The target is a sublancin immunity protein SunI-like PH domain-containing protein from Bacillus, and the sequence used here may represent only one domain of it. The binder is a nanobody of 126 residues.

Target sequence: MKIKFTNNEIILSHLFLRIALKKDDIIDVSIPEDYAPSNALLIGSYLKGKDTVMLHTKTQNYYFYIDGDARMFVKKVEDFLQGNL

Starting nanobody sequence: QVQLVESGGGSVQAGGSLRLSCAASGNLSSMGTLGWFRQAPGKEREGVAALFPYFGPTYYADSVKGRFTVSLDNAKNTVYLQMNSLKPEDTALYYCAASRTILGGPLRDPEDYDYWGQGTQVTVSA

The two are predicted to dock like this:
Amino acid sequence: MKIKFTNNEIILSHLFLRIALKKDDIIDVSIPEDYAPSNALLIGSYLKGKDTVMLHTKTQNYYFYIDGDARMFVKKVEDFLQGNL
Amino acid sequence: QVQLVESGGGSVQAGGSLRLSCAASGNLSSMGTLGWFRQAPGKEREGVAALFPYFGPTYYADSVKGRFTVSLDNAKNTVYLQMNSLKPEDTALYYCAASRTILGGPLRDPEDYDYWGQGTQVTVSA
């Protein structure tokens, strides 16, 4: 699972799957409090003992496991959406 | 490489229906995004409909919503555009397009698509 920030997009990549999400289409980012949320597409593999992050968008919700601090990742996305990244 | 070929265009009176087909040489169900575009004479190419094979939702331009339906037939490797209640302003050259990427935001610009057909003409007379 690869996550890339550009000037205007977040790019999610896993194997042959690529998702390009424009900043203007991202509503918010969160750490889900419960198990796998309904109406969201899991991207990438399960990581034992790791948290998920959810991107809520205008078209489709995406969630994925973070091999790191999920709160730091959420802050990075929030900064990106506000133009601070 | 994917090759796309549109068909089903023609002339019809206002209020009529047409079904456009887009046959592909590559597997469309593995694409991130499938789209229909149109271009009227003297105008820029505009998005008409989008379909996302992995999760299934469809999206439409406001001018065609409720009248047009996009669908994918995996067995025939063909994407369709059903056009009902046609109006003279729907007259255009219609293009099928595909991207390997799931293009977030419903109707992306033509430059975001990787593969294009040559187009099929739709003419709607008053």

The site includes the target's segment from F16 to K22, mostly strand, together with helical D25, the loop residues L41 to I43, T59 and Q60, and the strand residue Y62. The nanobody approaches it with CDR2 and CDR3. Numbering runs sequentially along each chain and follows no antibody scheme. All structures and effects described here are unverified predictions from a structural model. Each candidate is built from and compared with the baseline, the best design up to that point.

The first candidate changes P to N at position 106 in CDR3, where the proline rests against target T59. If the binder takes on this mutation, its engagement with the target is expected to be greatly impaired. No reliable pose emerges, so new contacts cannot be assigned. Proline restricts the backbone, and its loss may leave the loop less able to hold its binding shape.

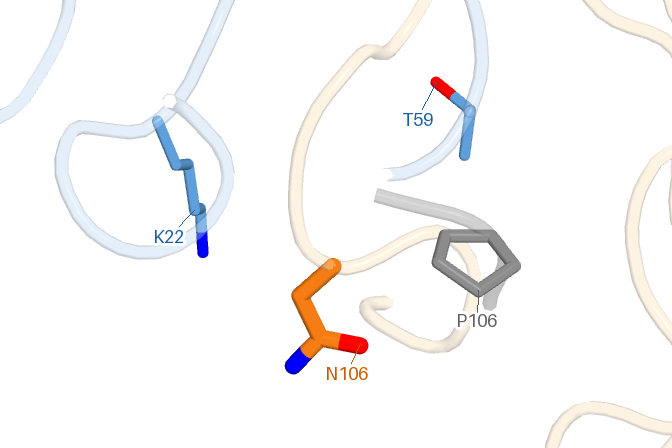
P to N at position 106, overlaid on the baseline pose near target K22 and T59, with the old side chain gray, the new one orange and target residues blue. Each close-up shows one of several predicted models, with close polar atoms joined by dashes; the text goes by what most predictions agree on, which may be fewer bonds.

The next candidate combines P to V at position 57 in CDR2 with E to S at position 111 in CDR3. P57 only grazes target Q60, and E111 has no stable contact. The predicted effect is that binding gets much stronger, and this design becomes the baseline. V57 meets target L41, while S111 remains uninvolved. Binder F55 trades target Q60 for I19 and Y62, and binder Y59 loses its hydrogen bond to the T59 backbone. Better hydrophobic packing is a plausible cause, although neither mutation is tested alone.

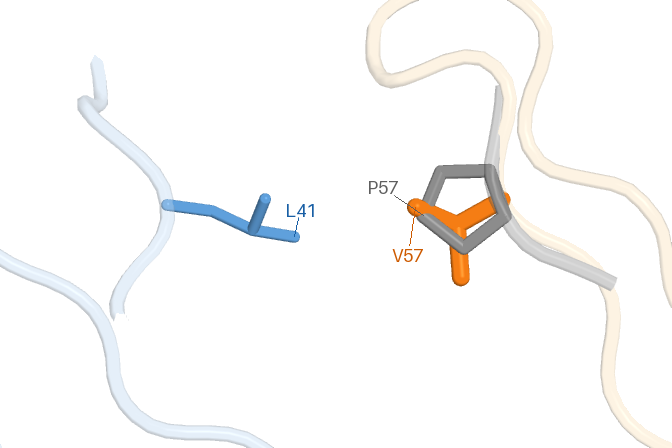
P to V at position 57 beside target L41, with the earlier binder overlaid on the new pose.

Another pair is Y to L at position 54 in CDR2 and G to R at position 104 in CDR3. Y54 lies against target L17, and G104 forms a backbone hydrogen bond with target A20. After these mutations, the binder is predicted to bind far more loosely. Its placement becomes uncertain. A long arginine may not fit where the backbones approach so closely, but the two effects cannot be separated here.

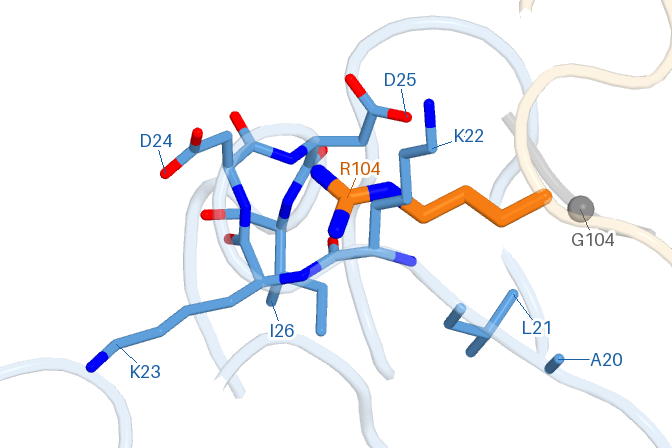
G to R at position 104, overlaid on the baseline pose beside target A20 to I26.

CDR2 next receives F to L at position 55 and V to L at position 57. F55 contacts target I19, L41 and Y62, and V57 also contacts L41. Relative to the baseline, the pair is predicted to weaken the interaction. Both leucines lie against the polar Q60 instead, and binder P106 picks up target K58. Leaving the hydrophobic patch probably accounts for the loss, which suggests that shape matters as well as nonpolar character.

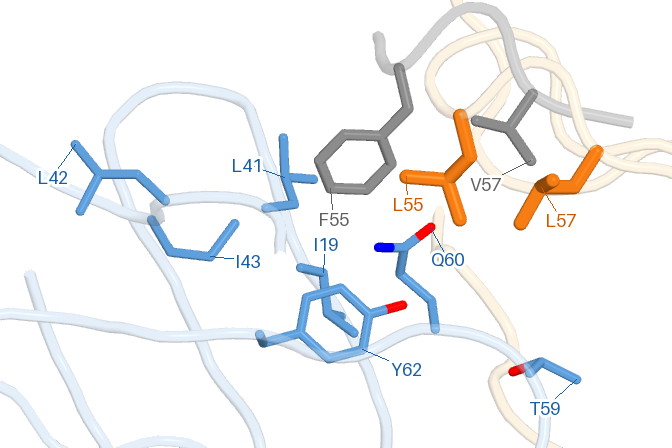
F to L at position 55 and V to L at position 57, with target I19, L41, Q60 and Y62.

In CDR3, a candidate changes G to N at position 105, where the glycine backbone forms a hydrogen bond with target T59. Applied to this binder, the mutation is predicted to benefit binding, and it is carried forward. N105 touches target D25 and hydrogen-bonds to it. Binder R108 gains a salt bridge with D25, though it also nears the like-charged K58, and Y59 settles against Q60. F55 gives up I19 and Y62, and P106 leaves T59. The new polar contacts around D25 may outweigh these losses.

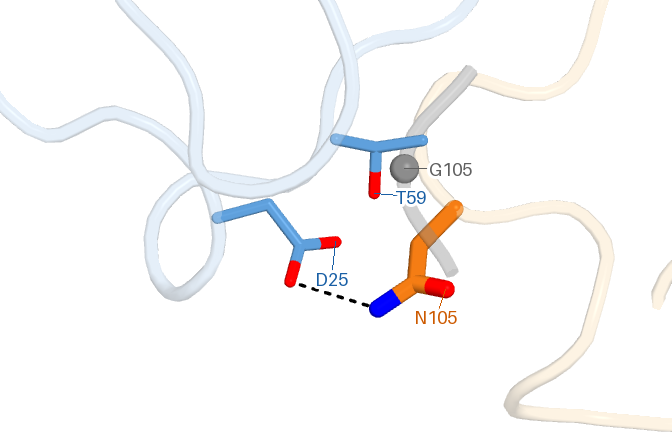
G to N at position 105, with target D25 and T59.

The following candidate pairs N to G at position 105 with D to E at position 109, also in CDR3. N105 engages target D25, and D109 forms a salt bridge with target K22. Predicted binding is worse than that of the baseline. G105 returns to T59, E109 finds no lasting partner, and binder F55 regains I19 as Y59 loses its packing with Q60. Undoing the preceding gain could explain the result by itself, so the cost of the longer acid is unclear.

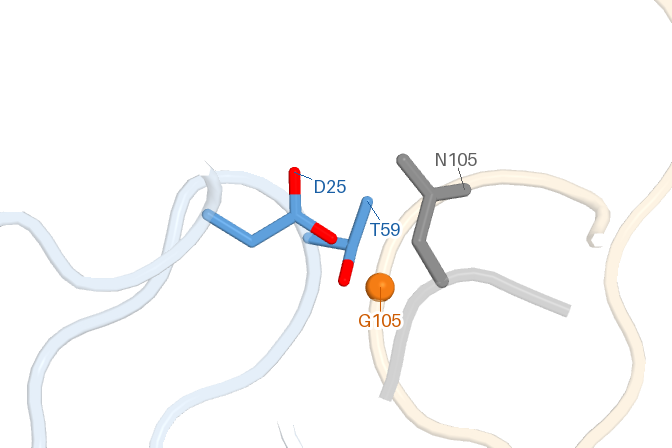
N to G at position 105, with target D25 and T59.

A single mutation, Y to W at position 54, enlarges the ring that contacts target L17. If the binder takes it on, engagement is expected to be severely impaired. W54 still meets L17, and binder F55 adds target I43. These contacts do not explain the loss, although the larger ring may fit the surface poorly.

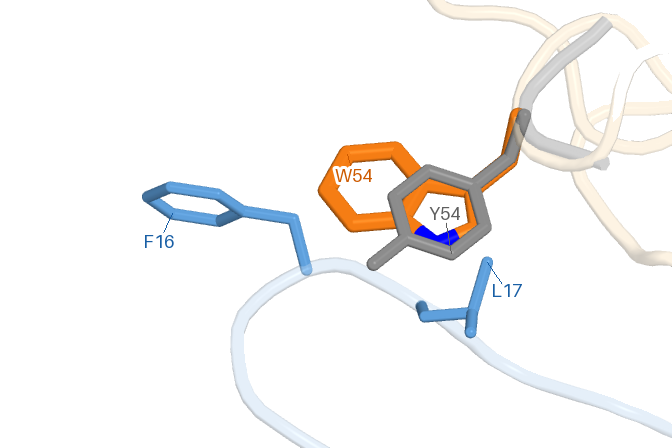
Y to W at position 54, with target F16 and L17.

Next comes I to Y at position 102 in CDR3. The isoleucine lies against target L17 and I19, while its backbone hydrogen-bonds to those of R18 and A20. The predicted effect is much weaker binding. The model settles on no convincing arrangement. I102 appears to anchor a strand-like pairing with the target, and a bulky tyrosine may push the backbones out of alignment.

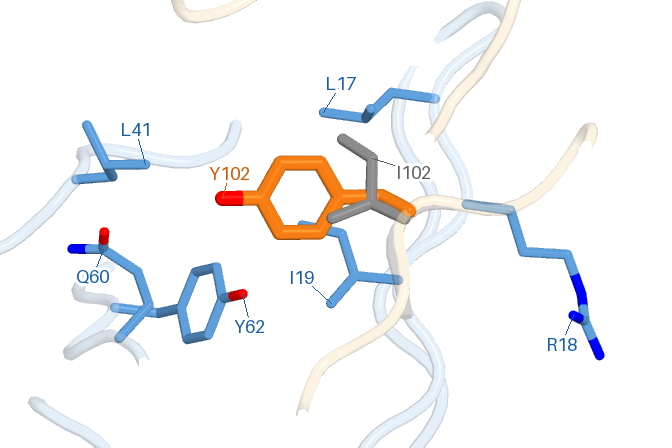
I to Y at position 102, with target L17, R18, I19, L41, Q60 and Y62.

Y to L at position 54 is then tested alone, replacing the ring next to target L17. After this mutation, the binder is predicted to bind more loosely. L54 keeps the L17 contact and binder F55 reaches I43, but the salt bridge from D109 to target K22 disappears. Leucine may be an incomplete substitute for tyrosine's flat face. The drop is smaller than when it accompanied R104, which hints that the arginine contributed there, although the baselines differ.

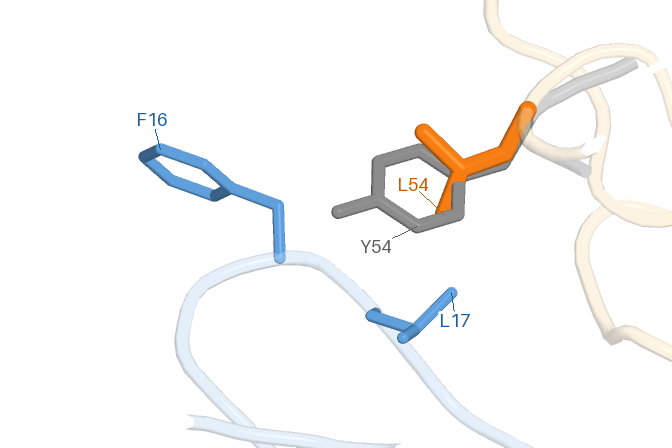
Y to L at position 54, with target F16 and L17.

F to L at position 55 is also tested alone, on a baseline in which F55 contacts target L41. The mutation is predicted to make the interaction much weaker. L55 still touches L41, but binder V57 no longer does, and the packing of Y59 with Q60 and of N105 with D25 is lost. Binder Y59 and G104 gain hydrogen bonds to target T59. The phenyl ring may therefore help seat its neighbours as well as itself.

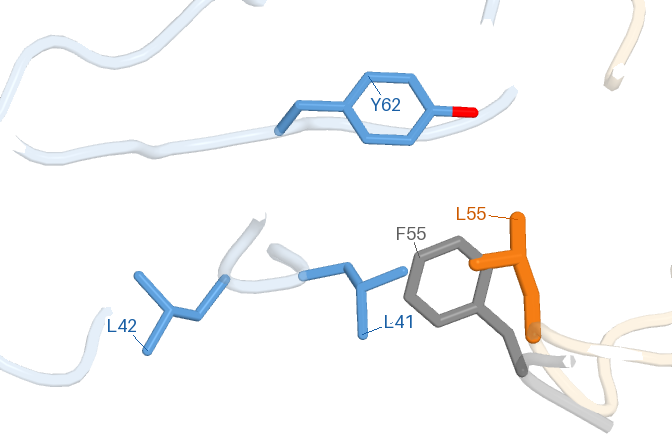
F to L at position 55, with target L41, L42 and Y62.

A further candidate changes R to V at position 108 in CDR3. The arginine forms a salt bridge with target D25 and lies close to the positive K58. Applied to this binder, the mutation is predicted to be detrimental. V108 makes no persistent contact, while the binder's G104 backbone gains a hydrogen bond to T59. The salt bridge seems to be worth more than relief from the nearby repulsion.

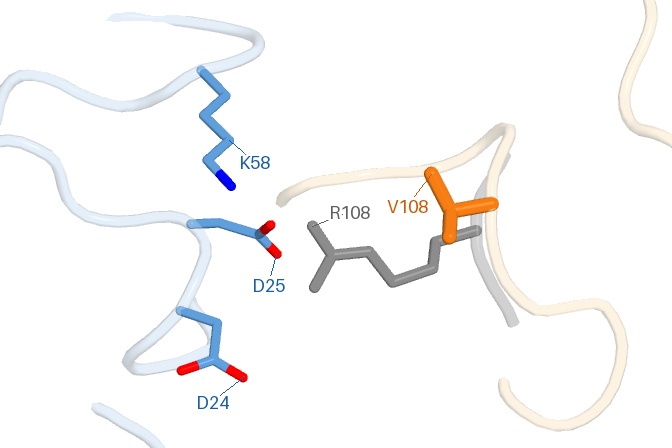
R to V at position 108, with target D24, D25 and K58.

T to D at position 101 alters a CDR3 residue that hydrogen-bonds to target R18 and lies along R18, I19 and A20. Binding is expected to be far worse than that of the baseline. D101 forms a salt bridge with R18 but loses I19 and A20. Binder Y59 and N105 also lose packing, and R108 nears target K22. Threonine's branched, strand-favoring side chain probably suits this stretch better, so a complementary charge need not be an improvement.

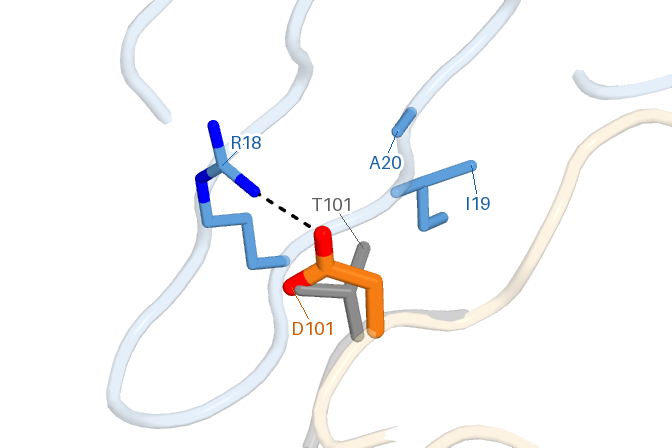
T to D at position 101, with target R18, I19 and A20.

The next pair is Y to V at position 54 and N to D at position 105, residues that contact target L17 and D25, respectively. If the binder takes on both, its engagement is expected to be greatly impaired. It adopts a different pose, with V54 only brushing target L41, Q60 and Y62, and D105 lying against F16. Loss of the ring and repulsion between D105 and target D25 could each disfavor the original arrangement.

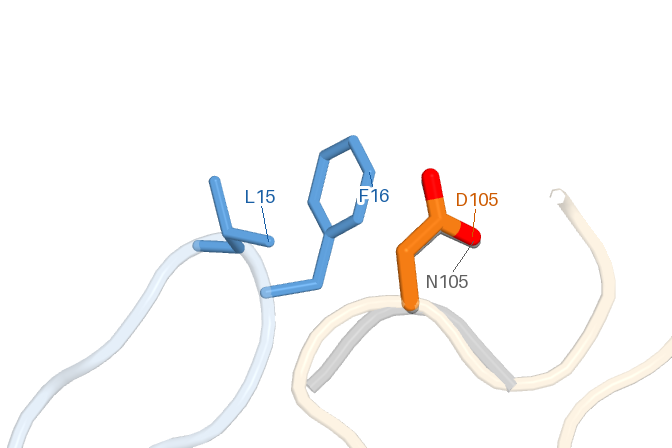
N to D at position 105 near target L15 and F16, with the baseline binder overlaid on the new pose.

Y to F at position 59 in CDR2 is combined with G to I at position 104. Y59 contacts target T59 and Q60 and hydrogen-bonds to the latter, while G104 pairs with the A20 backbone. The computed effect is that binding gets much weaker. F59 retains only T59. I104 touches target I19, L21, D25, T57 and Y62 and bonds to T59 through its backbone, but the A20 pairing is gone, as is the binder's D109 salt bridge. The added packing apparently cannot replace these polar interactions, though neither mutation can be blamed alone.

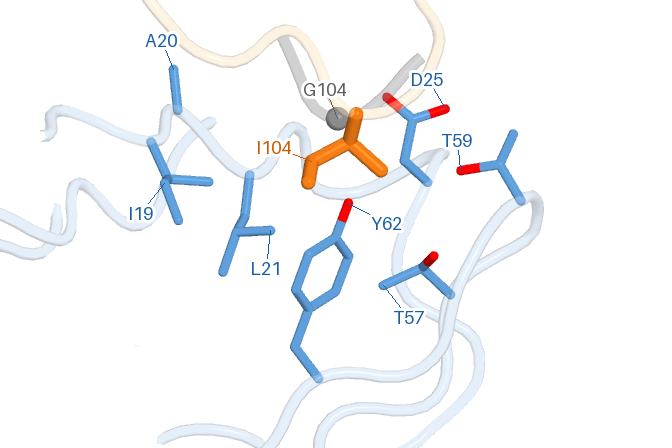
G to I at position 104, with target I19, A20, L21, D25, T57, T59 and Y62.

Y to K at position 59 replaces the same tyrosine beside target T59 and Q60. After this mutation, the binder is expected to bind far more loosely. K59 hydrogen-bonds to Q60 and the T59 backbone and keeps packing with Q60, though not with T59. Binder F55, G104 and N105 all gain contacts. The contacts alone give no clear explanation, but a flexible, charged chain may be a poor replacement for a rigid ring.

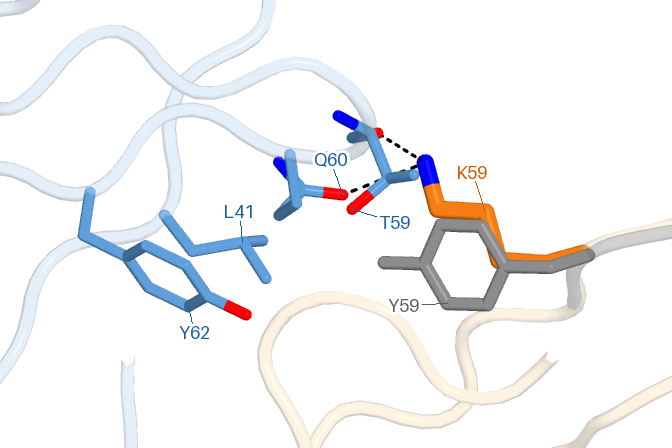
Y to K at position 59, with target L41, T59, Q60 and Y62.

Y to G at position 54 removes the side chain that rests against target L17. Relative to the baseline, this is predicted to make the interaction much weaker. No dependable complex is obtained. Glycine offers no side chain to cover L17 and probably loosens CDR2, in keeping with a preference for tyrosine's size and shape.

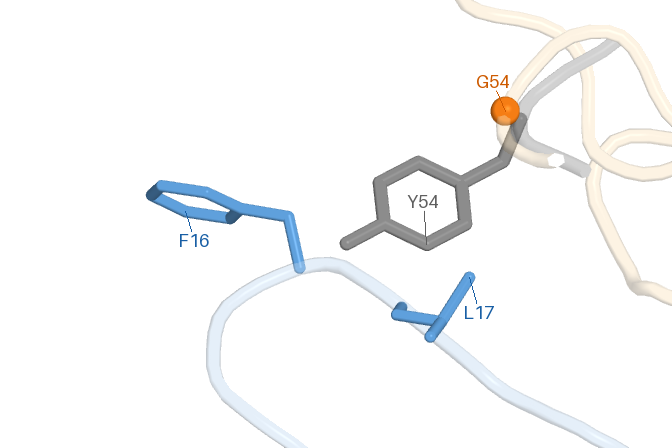
Y to G at position 54, with target F16 and L17.

Another candidate joins V to L at position 57 with N to S at position 105. V57 contacts target L41, and N105 engages target D25. Applied together, the mutations are predicted to harm binding. L57 only skims L41 and Q60, whereas S105 keeps a hydrogen bond to D25 and touches K22. Binder D109 loses its salt bridge, and Y59 its packing with Q60. Leucine at 57 again fails to seat against L41, a possible cause that remains entangled with the serine.

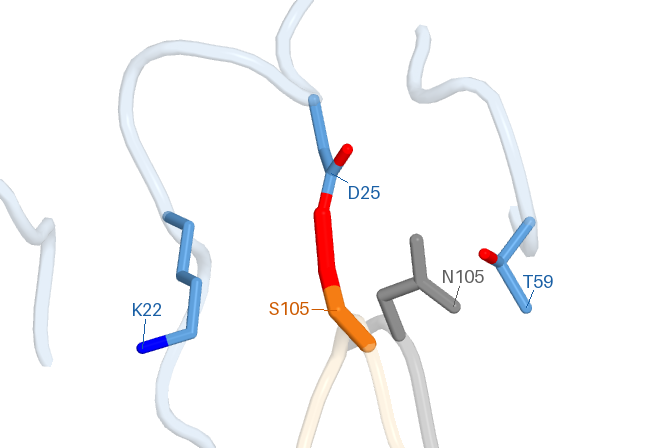
N to S at position 105, with target K22, D25 and T59.

L to P at position 103 changes a CDR3 residue that makes only glancing contact with target A20. Predicted binding is better than that of the baseline, and the mutation is kept. P103 is just as peripheral, but binder F55 recovers target I19 and Y62, and G104 gains a backbone hydrogen bond to T59. T101 loses I19, and N105 releases D25, so that bond is evidently dispensable in this design. Proline may help by stabilizing the loop between I102 and G104, which both pair with the target backbone.

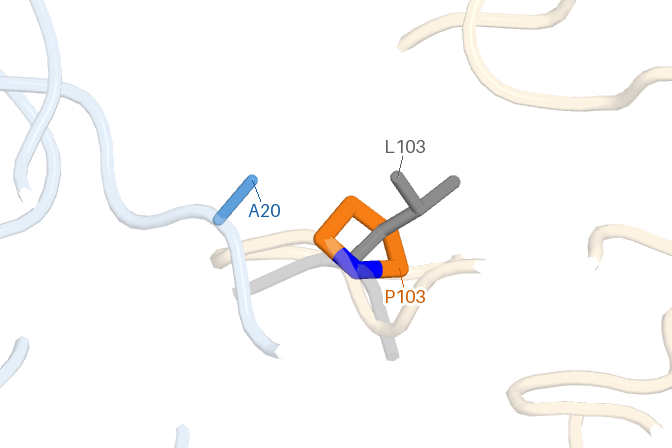
L to P at position 103, with target A20.

On this new baseline, Y to P at position 59 removes a side chain that contacts target T59 and hydrogen-bonds to Q60. If the binder takes on this mutation, its engagement is expected to be impaired. P59 has no consistent contact, and binder N105 now touches T59. The loss probably reflects the missing ring and hydrogen bond.

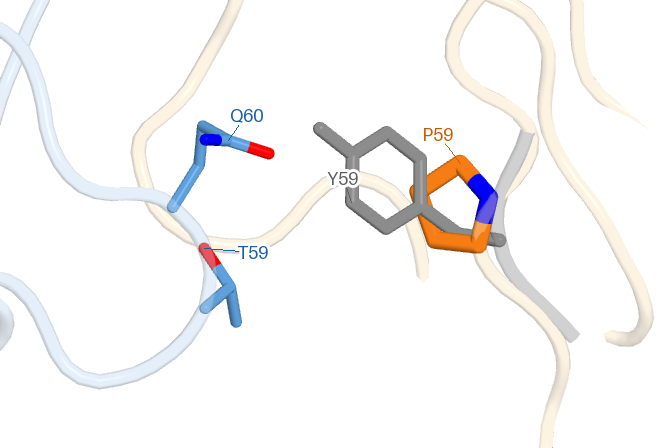
Y to P at position 59, with target T59 and Q60.

The best design overall therefore carries P to V at position 57, L to P at position 103, G to N at position 105 and E to S at position 111. It is predicted to bind far better than the starting nanobody, and its interface is modelled with confidence.

Final nanobody sequence: QVQLVESGGGSVQAGGSLRLSCAASGNLSSMGTLGWFRQAPGKEREGVAALFPYFGVTYYADSVKGRFTVSLDNAKNTVYLQMNSLKPEDTALYYCAASRTIPGNPLRDPSDYDYWGQGTQVTVSA

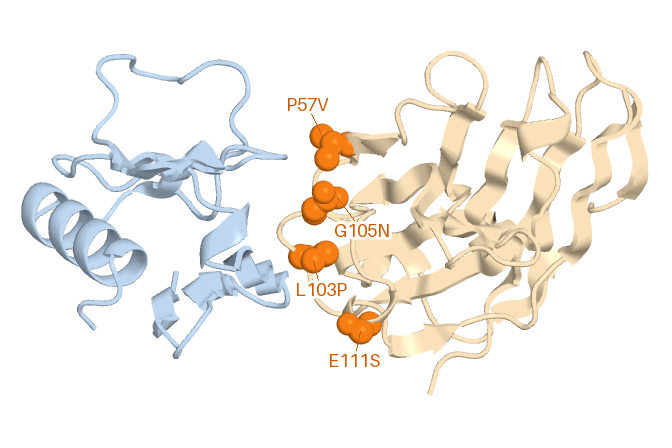
The whole final complex, with the target pale blue, the binder pale orange and the side chains that differ from the start shown as orange spheres.

Against this target, the predictions favor a CDR3 that pairs its backbone with target R18 and A20. That pairing is best served by threonine at binder position 101, isoleucine at 102 to cover target L17 and I19, proline at 103 and glycine at 104. Proline is also preferred at 106. In CDR2, the favored side chains are tyrosine at 54 against target F16 and L17, phenylalanine at 55 against L17, I19, L41 and Y62, a compact valine at 57 against L41, and tyrosine at 59 beside T59 and Q60. At the charged edge, binder R108 and D109 complement target D25 and K22. Asparagine is preferred to glycine at 105, although its direct contact does not persist.

The predictions disfavor resizing the CDR2 aromatics, introducing charge at 59 or 101, enlarging 102 and removing the arginine at 108. Bulk at 104, leucine at 57 and an acid at 105 also appear unfavorable, though each is seen only alongside another mutation. Added contacts seem to offer little when they come at the expense of the backbone pairing or the fit of the aromatic rings.